A phenylalanine on one of the target's strands met the binder in two ways: its backbone paired with a binder strand, while its ring lay against side chains from both that strand and a helix. The target was the Fe2OG dioxygenase domain of Protein DMR6-LIKE OXYGENASE 2 from Arabidopsis thaliana, and the binder was a 73-residue minibinder. All structures and effects on binding described here came from prediction, and none from a laboratory test.

Target sequence: KHGQHMAINYYPRCPQPELTYGLPGHKDANLITVLLQDEVSGLQVFKDGKWIAVNPVPNTFIVNLGDQMQVISNEKYKSVLHRAVVNSDMERISIPTFYCP

Starting binder sequence: LPEYNISYTRIPSSEDDYDLIITPIKFKDSRGEDVNASVLYEMNKSDSDEEDIKEFGKFIGEILLDILDKLNQ

Predicted starting complex, target first:
Amino acid sequence: KHGQHMAINYYPRCPQPELTYGLPGHKDANLITVLLQDEVSGLQVFKDGKWIAVNPVPNTFIVNLGDQMQVISNEKYKSVLHRAVVNSDMERISIPTFYCP
Amino acid sequence: LPEYNISYTRIPSSEDDYDLIITPIKFKDSRGEDVNASVLYEMNKSDSDEEDIKEFGKFIGEILLDILDKLNQ
Repeated sequence: KHGQHMAINYYPRCPQPELTYGLPGHKDANLITVLLQDEVSGLQVFKDGKWIAVNPVPNTFIVNLGDQMQVISNEKYKSVLHRAVVNSDMERISIPTFYCP
Repeated sequence: LPEYNISYTRIPSSEDDYDLIITPIKFKDSRGEDVNASVLYEMNKSDSDEEDIKEFGKFIGEILLDILDKLNQ
């Protein structure tokens, strides 16, 4: 069924503030968050009481699930607590909600 | 639809029923440029076979492609 065609609405009222970069770990409240890392930035995720480094190839997008995805999937997919090591050169795009027309 | 090259790493949890999943995705955008992404999430052990993980990766890739098309206008 073509119900998989989703309209992505980017609402300015739900920005990801830059103050979340470099702060202690966060979970994202939205649906997904897309980051573009440069060569000097890193990302860590928290699992089993430990921070695990996610060291992607430079110029790779990082896609984190937000709490809204966790809710709509009935917790089949869960958001991950994460933090960034360097965020001055990161580009961040948040998708606050999926709308299925 | 573009062809999505999807792999994954599963990090099993010792403390709960959810494993950490890291899913590298590679595909070409609508301009023919290479896109590399990694998807980070936890997935219930009982729901997390390879087919489910790759199908979710394709779903995320389609969302990412749509986002990139809007940004490249």

That phenylalanine was target F61. The binder's third strand ran alongside it, making backbone hydrogen bonds to target F61, V63 and K78. The binder's helix covered hydrophobic target residues including V34, V63 and L65, and a binder loop reached target K47 and D48. Each new design was made by substitutions in the best binder so far, the incumbent, and then compared with it.

With S14→K/Y18→D/S38→L, the binder likely ranked above the starting design. Binder L38 kept the serine's backbone hydrogen bonds and added packing against target T60 and I62. Binder D18 gave up the tyrosine's hydrogen bond to the backbone of target E75 but formed a salt bridge with target K78, while binder K14 retained only the backbone bond to target D48. The extra packing and the charge pair were both plausible gains, though their shares could not be separated. This design became the incumbent.

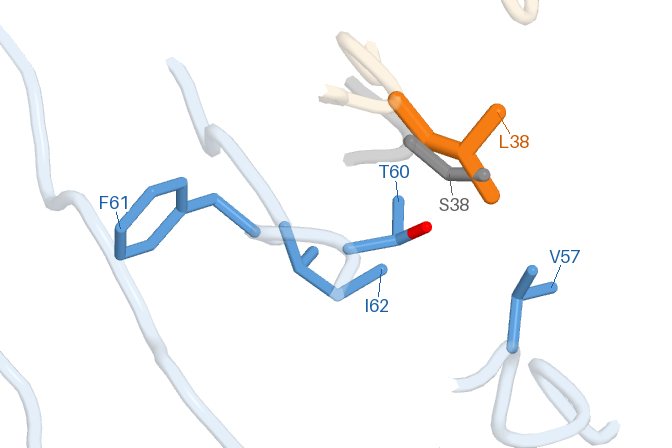
S38→L beside target T60 and I62, with the old side chain in gray, the new one in orange and target residues in blue. Dashes in these pictures mark polar contacts in a single prediction; some don't hold up in repeat predictions, and the text doesn't count them.

The I60→K variant looked like a weaker binder than the incumbent in the prediction. The isoleucine had only grazed target I32, V63, L65 and M69. The lysine packed against target M69, and binder F59 lost its contact with that residue. A charge was probably unwelcome in such hydrophobic surroundings, and I60 stayed.

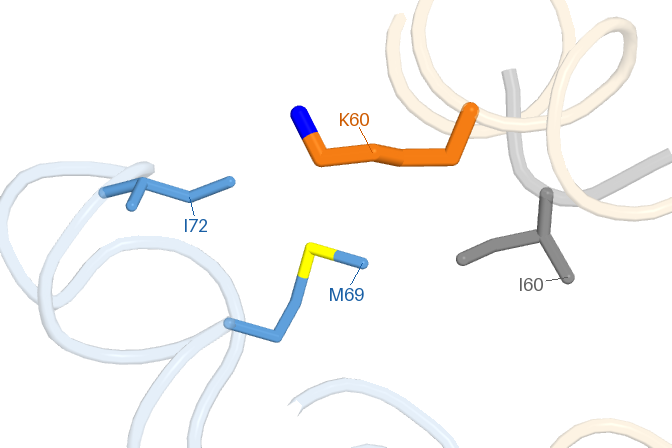
I60→K near target M69 and I72, with the old binder laid onto the new pose.

For the V35→L/V39→E variant, the predicted strength of binding shrank sharply. The two valines had rested on target F61 and V63, respectively, and without them the binder could not be placed reliably. A carboxylate against a hydrophobic surface is costly because it sheds water without finding a partner, but the larger leucine may also have contributed. Both valines were retained.

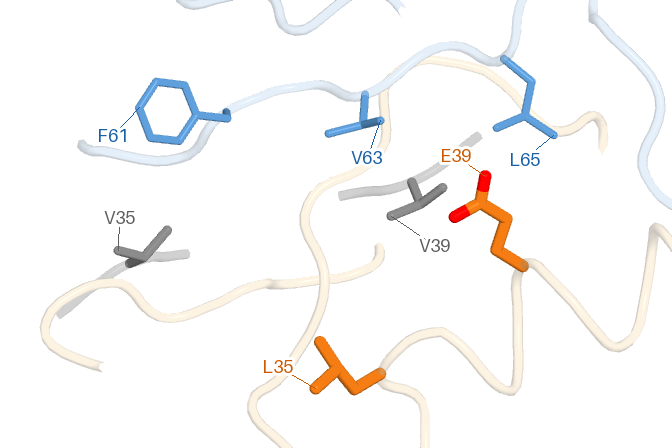
V35→L/V39→E laid onto the earlier design's pose, near target F61, V63 and L65.

With D18→E/L40→R applied, binding to the target was presumably reduced. Binder E18 reproduced the aspartate's contacts. Binder R40 kept the leucine's packing on target I62, reached target V45 and V54, and hydrogen bonded to target N64, while binder L38 lost touch with target T60. The new contacts may not have repaid the cost of putting a charge among nonpolar side chains. The pair was dropped.

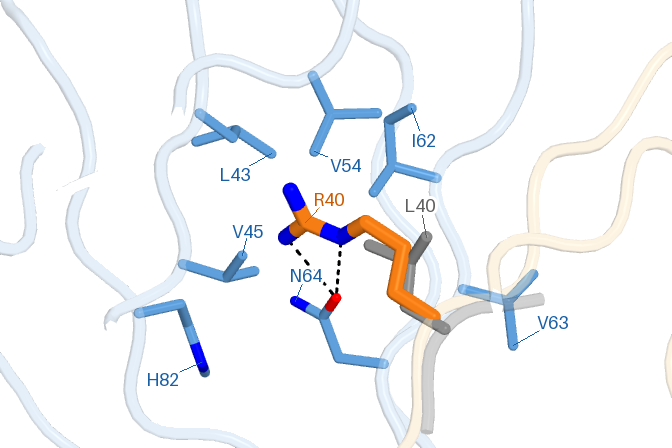
L40→R among target V45, V54, I62 and N64.

D66→E likely placed the binder above the incumbent. The aspartate, on the binder's helix, had made no lasting contact, whereas the glutamate, one methylene longer, hydrogen bonded to target Y99. Further along, binder I67 gained packing on target I32 and binder L71 on target M6. Longer reach, together with glutamate's greater preference for helices, may have helped seat this end of the binder. E66 was carried forward.

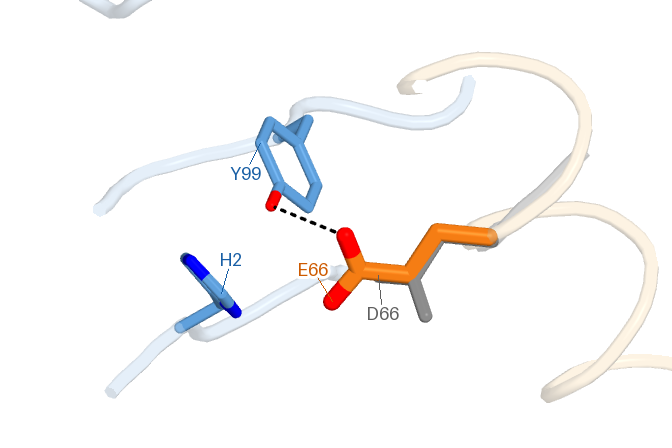
D66→E beside target H2 and Y99.

The P12→K/A37→V/L38→A variant looked, as modelled, like a worse binder than the incumbent. Binder position 12 hardly reached target D48 with either side chain. Binder A38 kept the strand pairing but lost the packing on target T60 and I62, and binder V37 added target V63 to its contact with target F61. Meanwhile binder I63 came away from target I32 and Y99. Lost packing, a displaced helix or both could have explained the decline, and none of the three was kept.

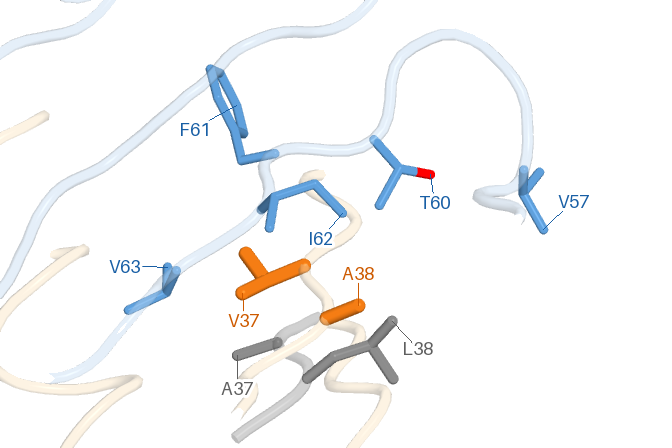
A37→V and L38→A along target T60, F61, I62 and V63.

For K14→E/E15→D/F56→L, the expected strength of binding persisted. Both binder loop positions kept their backbone hydrogen bonds to target D48, although E14 brought another negative charge close to it. Binder L56 covered target L65, M69 and Y77 as the phenylalanine had, suggesting that an aromatic ring was not essential there. The incumbent stood.

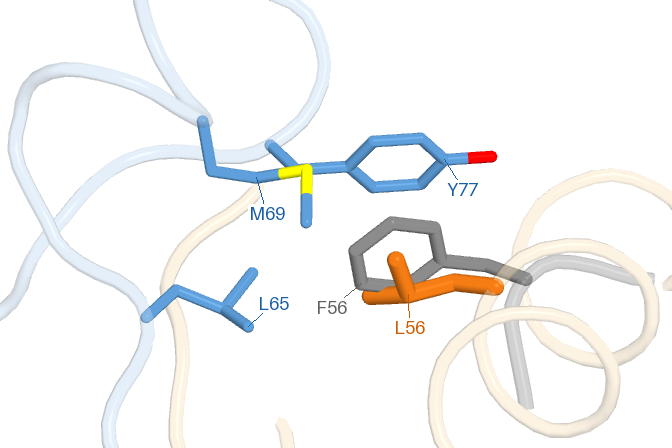
F56→L against target L65, M69 and Y77.

With M43→L/L64→I applied, binding was presumably enhanced. Binder L43 packed on target K76 and Y77, just as the methionine had. Binder position 64 switched from target V34 to target V63, while binder I67 picked up target Q4 and V34 and binder E66 packed on target Y99. A less flexible side chain at 43 or a better seated helix might have been responsible. Both substitutions entered the incumbent.

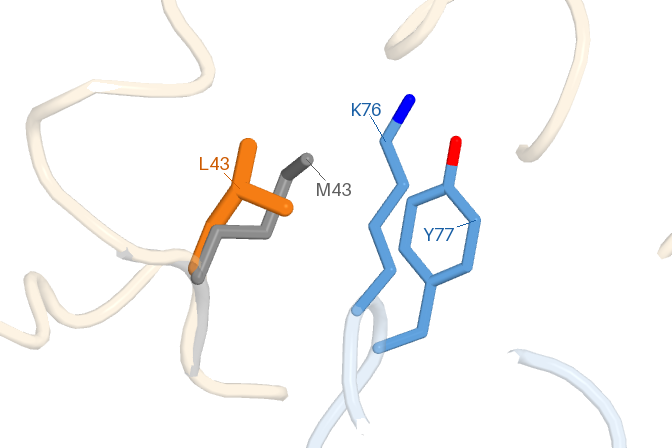
M43→L beside target K76 and Y77.

With E66→K, the binder likely ranked alongside the incumbent. The lysine lost the hydrogen bond to target Y99 but still packed against it. Since reversing the charge made no clear difference, glutamate's earlier advantage over aspartate probably owed more to length or helix preference than to that bond. E66 remained.

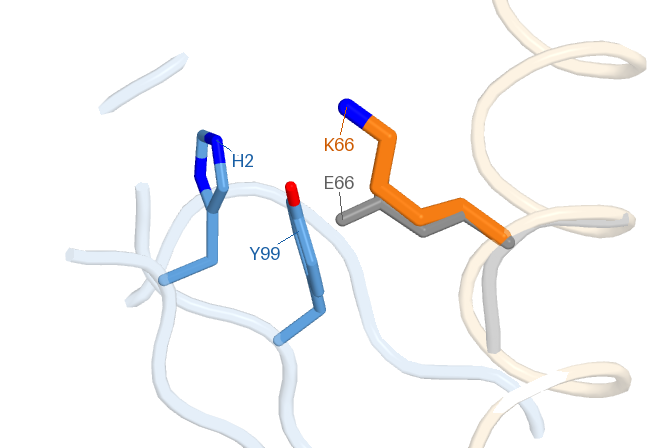
E66→K beside target H2 and Y99.

The K14→V variant looked neither better nor worse than the incumbent in predicted binding. The valine kept the backbone hydrogen bond to target D48 and added some packing against it. Lysine, glutamate and valine had now all been tolerated, as would be expected of a position that worked through its main chain. K14 was left in place.

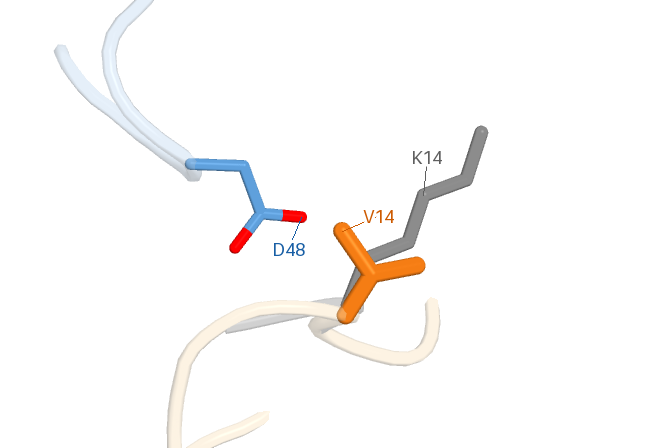
K14→V next to target D48.

For the A37→V variant, the computed strength of binding fell. The alanine had only brushed target T60, F61 and V63. The valine packed on target V63, but binder L38 lost target T60, binder I63 lost target I32, and binder E66 no longer packed on target Y99. Losses on both strand and helix suggested that the branched side chain acted as a wedge, here as in the earlier design that contained it. Alanine was retained.

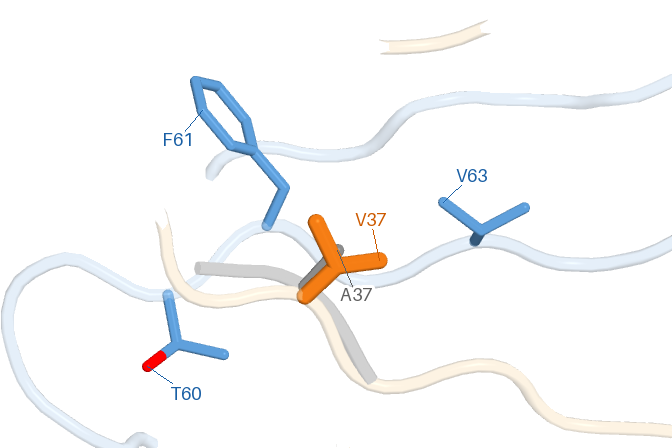
A37→V facing target T60, F61 and V63.

With V39→D/L40→R/D52→E applied, binding was presumably much reduced. In the incumbent, binder V39 had packed on target V63, binder L40 on target V54 and I62, and binder D52 had formed a salt bridge with target K76. The variant had no dependable pose, so its contacts could not be read. Two adjacent charges in a hydrophobic stretch of the pairing strand seemed a likelier cause than the conservative change at 52. The design was discarded.

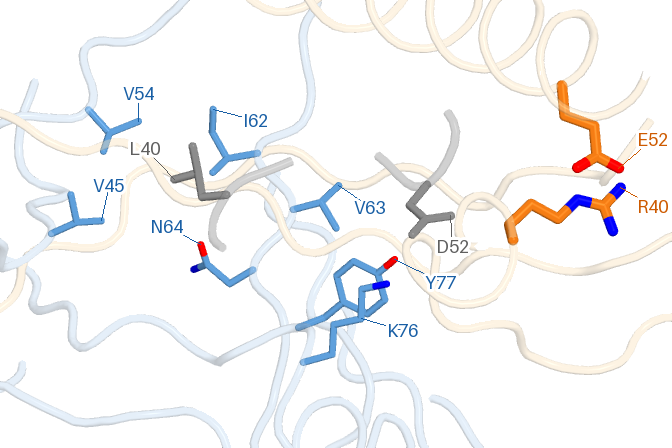
L40→R and D52→E laid onto the earlier design's pose, near target V54, I62 and K76.

F59→Y likely left the binder level with the incumbent. Either ring packed against target M69, and the added hydroxyl found no hydrogen-bonding partner on the target. The contact apparently depended on the ring surface that the two residues share, and F59 stayed.

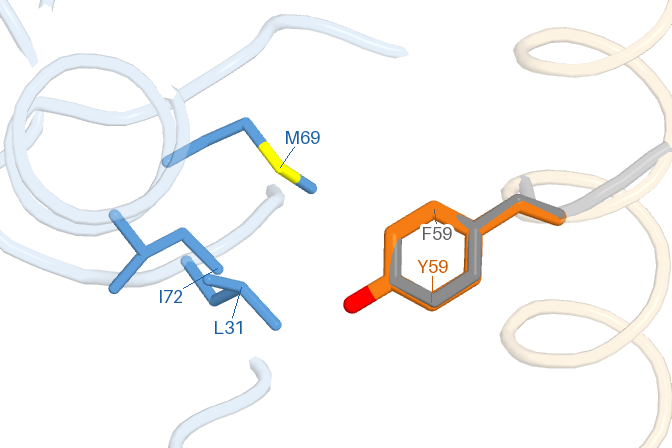
F59→Y near target L31, M69 and I72.

The L20→Y/I63→R/L71→V variant looked about equal to the incumbent as a predicted binder. Binder Y20 packed on target V45 and V80, which the leucine had only skimmed. Binder R63 preserved the packing on target I32 and Y99 and added a hydrogen bond to the latter, but the shorter binder V71 largely let go of target M6. Gains and losses may have cancelled, or each may have been small. Nothing was carried forward.

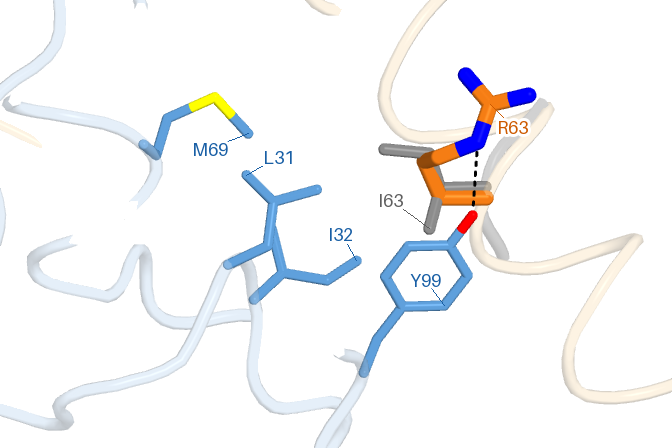
I63→R beside target I32 and Y99.

For V39→Q/F56→L/I67→L, the modelled strength of binding dropped steeply. Binder Q39 still touched target V63, but binder L56 kept only target Y77, losing L65 and M69. Binder position 67 left target Q4, V34, T97 and Y99 for target I93 and I95, implying that the helix had shifted. Because L56 had been tolerated before, suspicion fell on the other two substitutions, without distinguishing between them. The incumbent was unchanged.

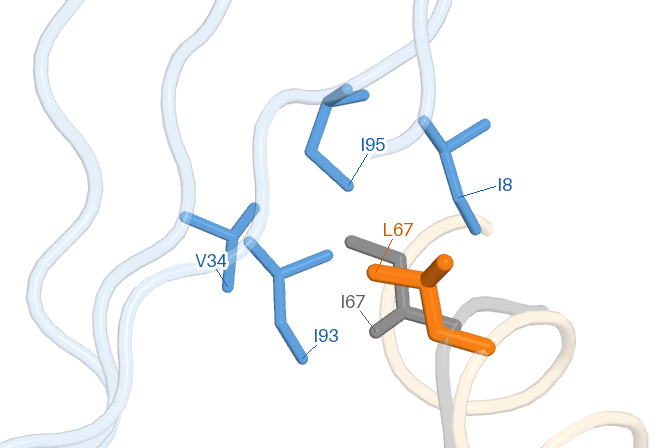
I67→L near target V34, I93 and I95, with the old binder laid onto the new pose.

With N36→V/N44→D applied, binding was presumably weakened. Binder N36 had hydrogen bonded to the backbone of target N59 and packed on target T60. Valine paired with target N59 and F61 through its own backbone but lost the T60 contact, and binder I67 slipped off target Q4 and T97. Binder position 44 stayed at the fringe of target K78, so losing the asparagine at 36 was the more plausible cause. Neither substitution was adopted.

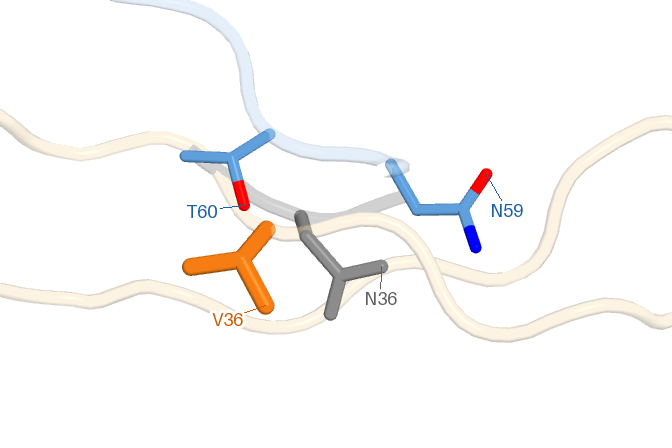
N36→V beside target N59 and T60.

With I64→L, the binder likely ranked on a par with the incumbent. This reversion moved the side chain from target V63 back to target V34, and binder I67 exchanged target V34 for I32. The two isomers appeared interchangeable, which pointed to M43→L as the likelier source of the pair's earlier gain, although its unchanged contacts did not explain why. I64 was kept.

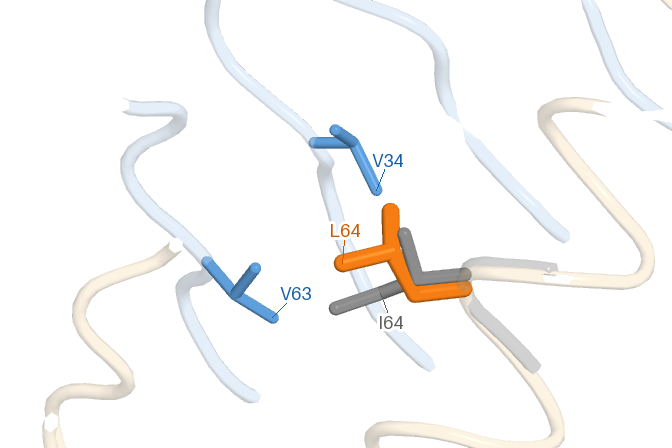
I64→L near target V34 and V63.

The L40→E variant looked like a poorer binder than the incumbent in the model. The glutamate kept the backbone pairing with target V63 and the contact with target V54 but lost target I62. Designs with either charge at binder position 40 had now fared worse, consistent with a patch that preferred a nonpolar partner. L40 was retained.

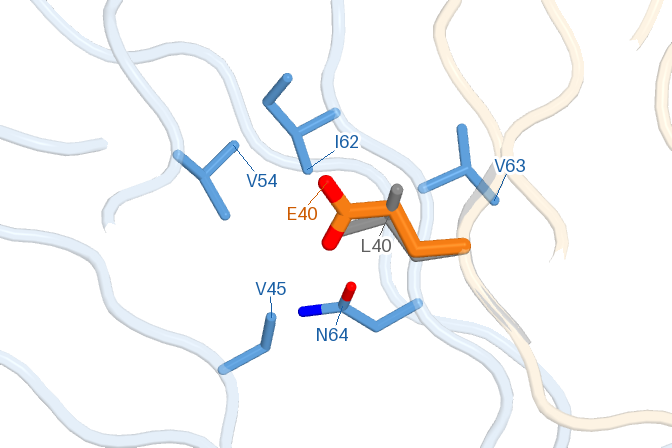
L40→E among target V45, V54 and I62.

For D16→Y/V39→I/F56→K, the predicted strength of binding shrank greatly. Binder Y16 forfeited the salt bridge to target K47, and neighboring binder E15 lost its hold on target D48. Binder K56 kept target M69 and Y77 but not L65, which binder I39 now touched in addition to target V63. The broken charge pair, a lysine on a hydrophobic surface and extra bulk at 39 were all possible causes. The design was set aside.

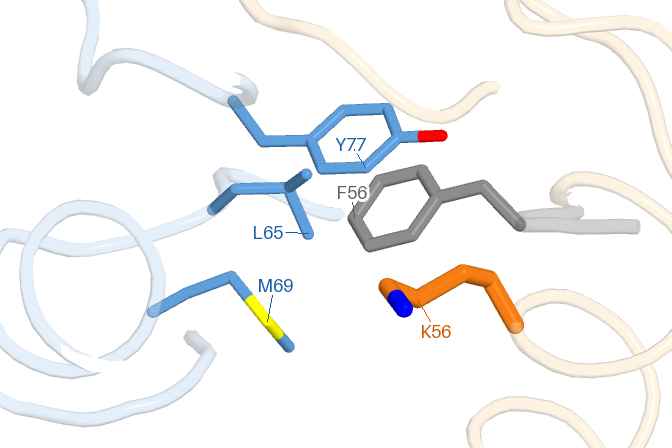
F56→K against target L65, M69 and Y77.

The best design overall therefore carried S14→K/Y18→D/S38→L/M43→L/L64→I/D66→E. It was predicted to bind far better than the starting design, and its interface was modelled with confidence.

Final binder sequence: LPEYNISYTRIPSKEDDDDLIITPIKFKDSRGEDVNALVLYELNKSDSDEEDIKEFGKFIGEIILEILDKLNQ

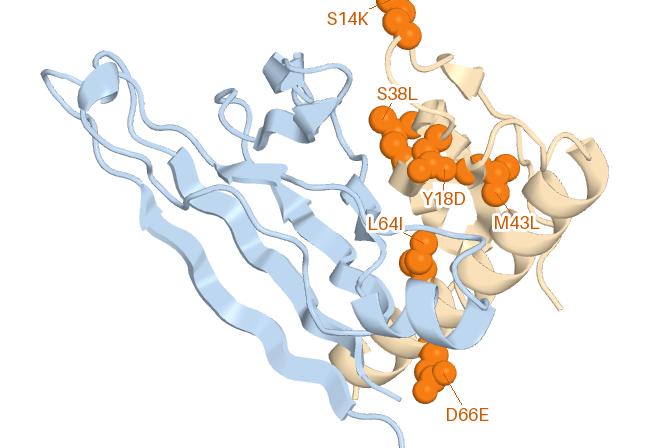
The final complex, with the target in pale blue, the binder in pale orange and the side chains that differ from the start as orange spheres.

The predictions favored a binder strand paired with the backbone of target F61 and V63, with side chains matched closely to the available space: alanine at binder 37, leucine at 40 against target V54 and I62, and, less certainly, asparagine at 36 and leucine at 38 and 43. Valine at binder 39 was the safest choice, since every design replacing it fared far worse, whether the replacement was charged, polar or hydrophobic, though each carried other substitutions too.

On the binder's helix, the predictions favored nonpolar residues at 56, 60 and 64 over the surface around target V63, L65 and M69, a long side chain of either charge at 66 beside target Y99, and tentatively isoleucine at 67. Acidic residues at binder 16 and 18 complemented target K47 and K78, though neither was tested alone, and binder 14 accepted varied side chains. The changes to avoid, on this computed evidence, were charges at binder 40 or 60 and extra bulk at 37, even where they created a new contact.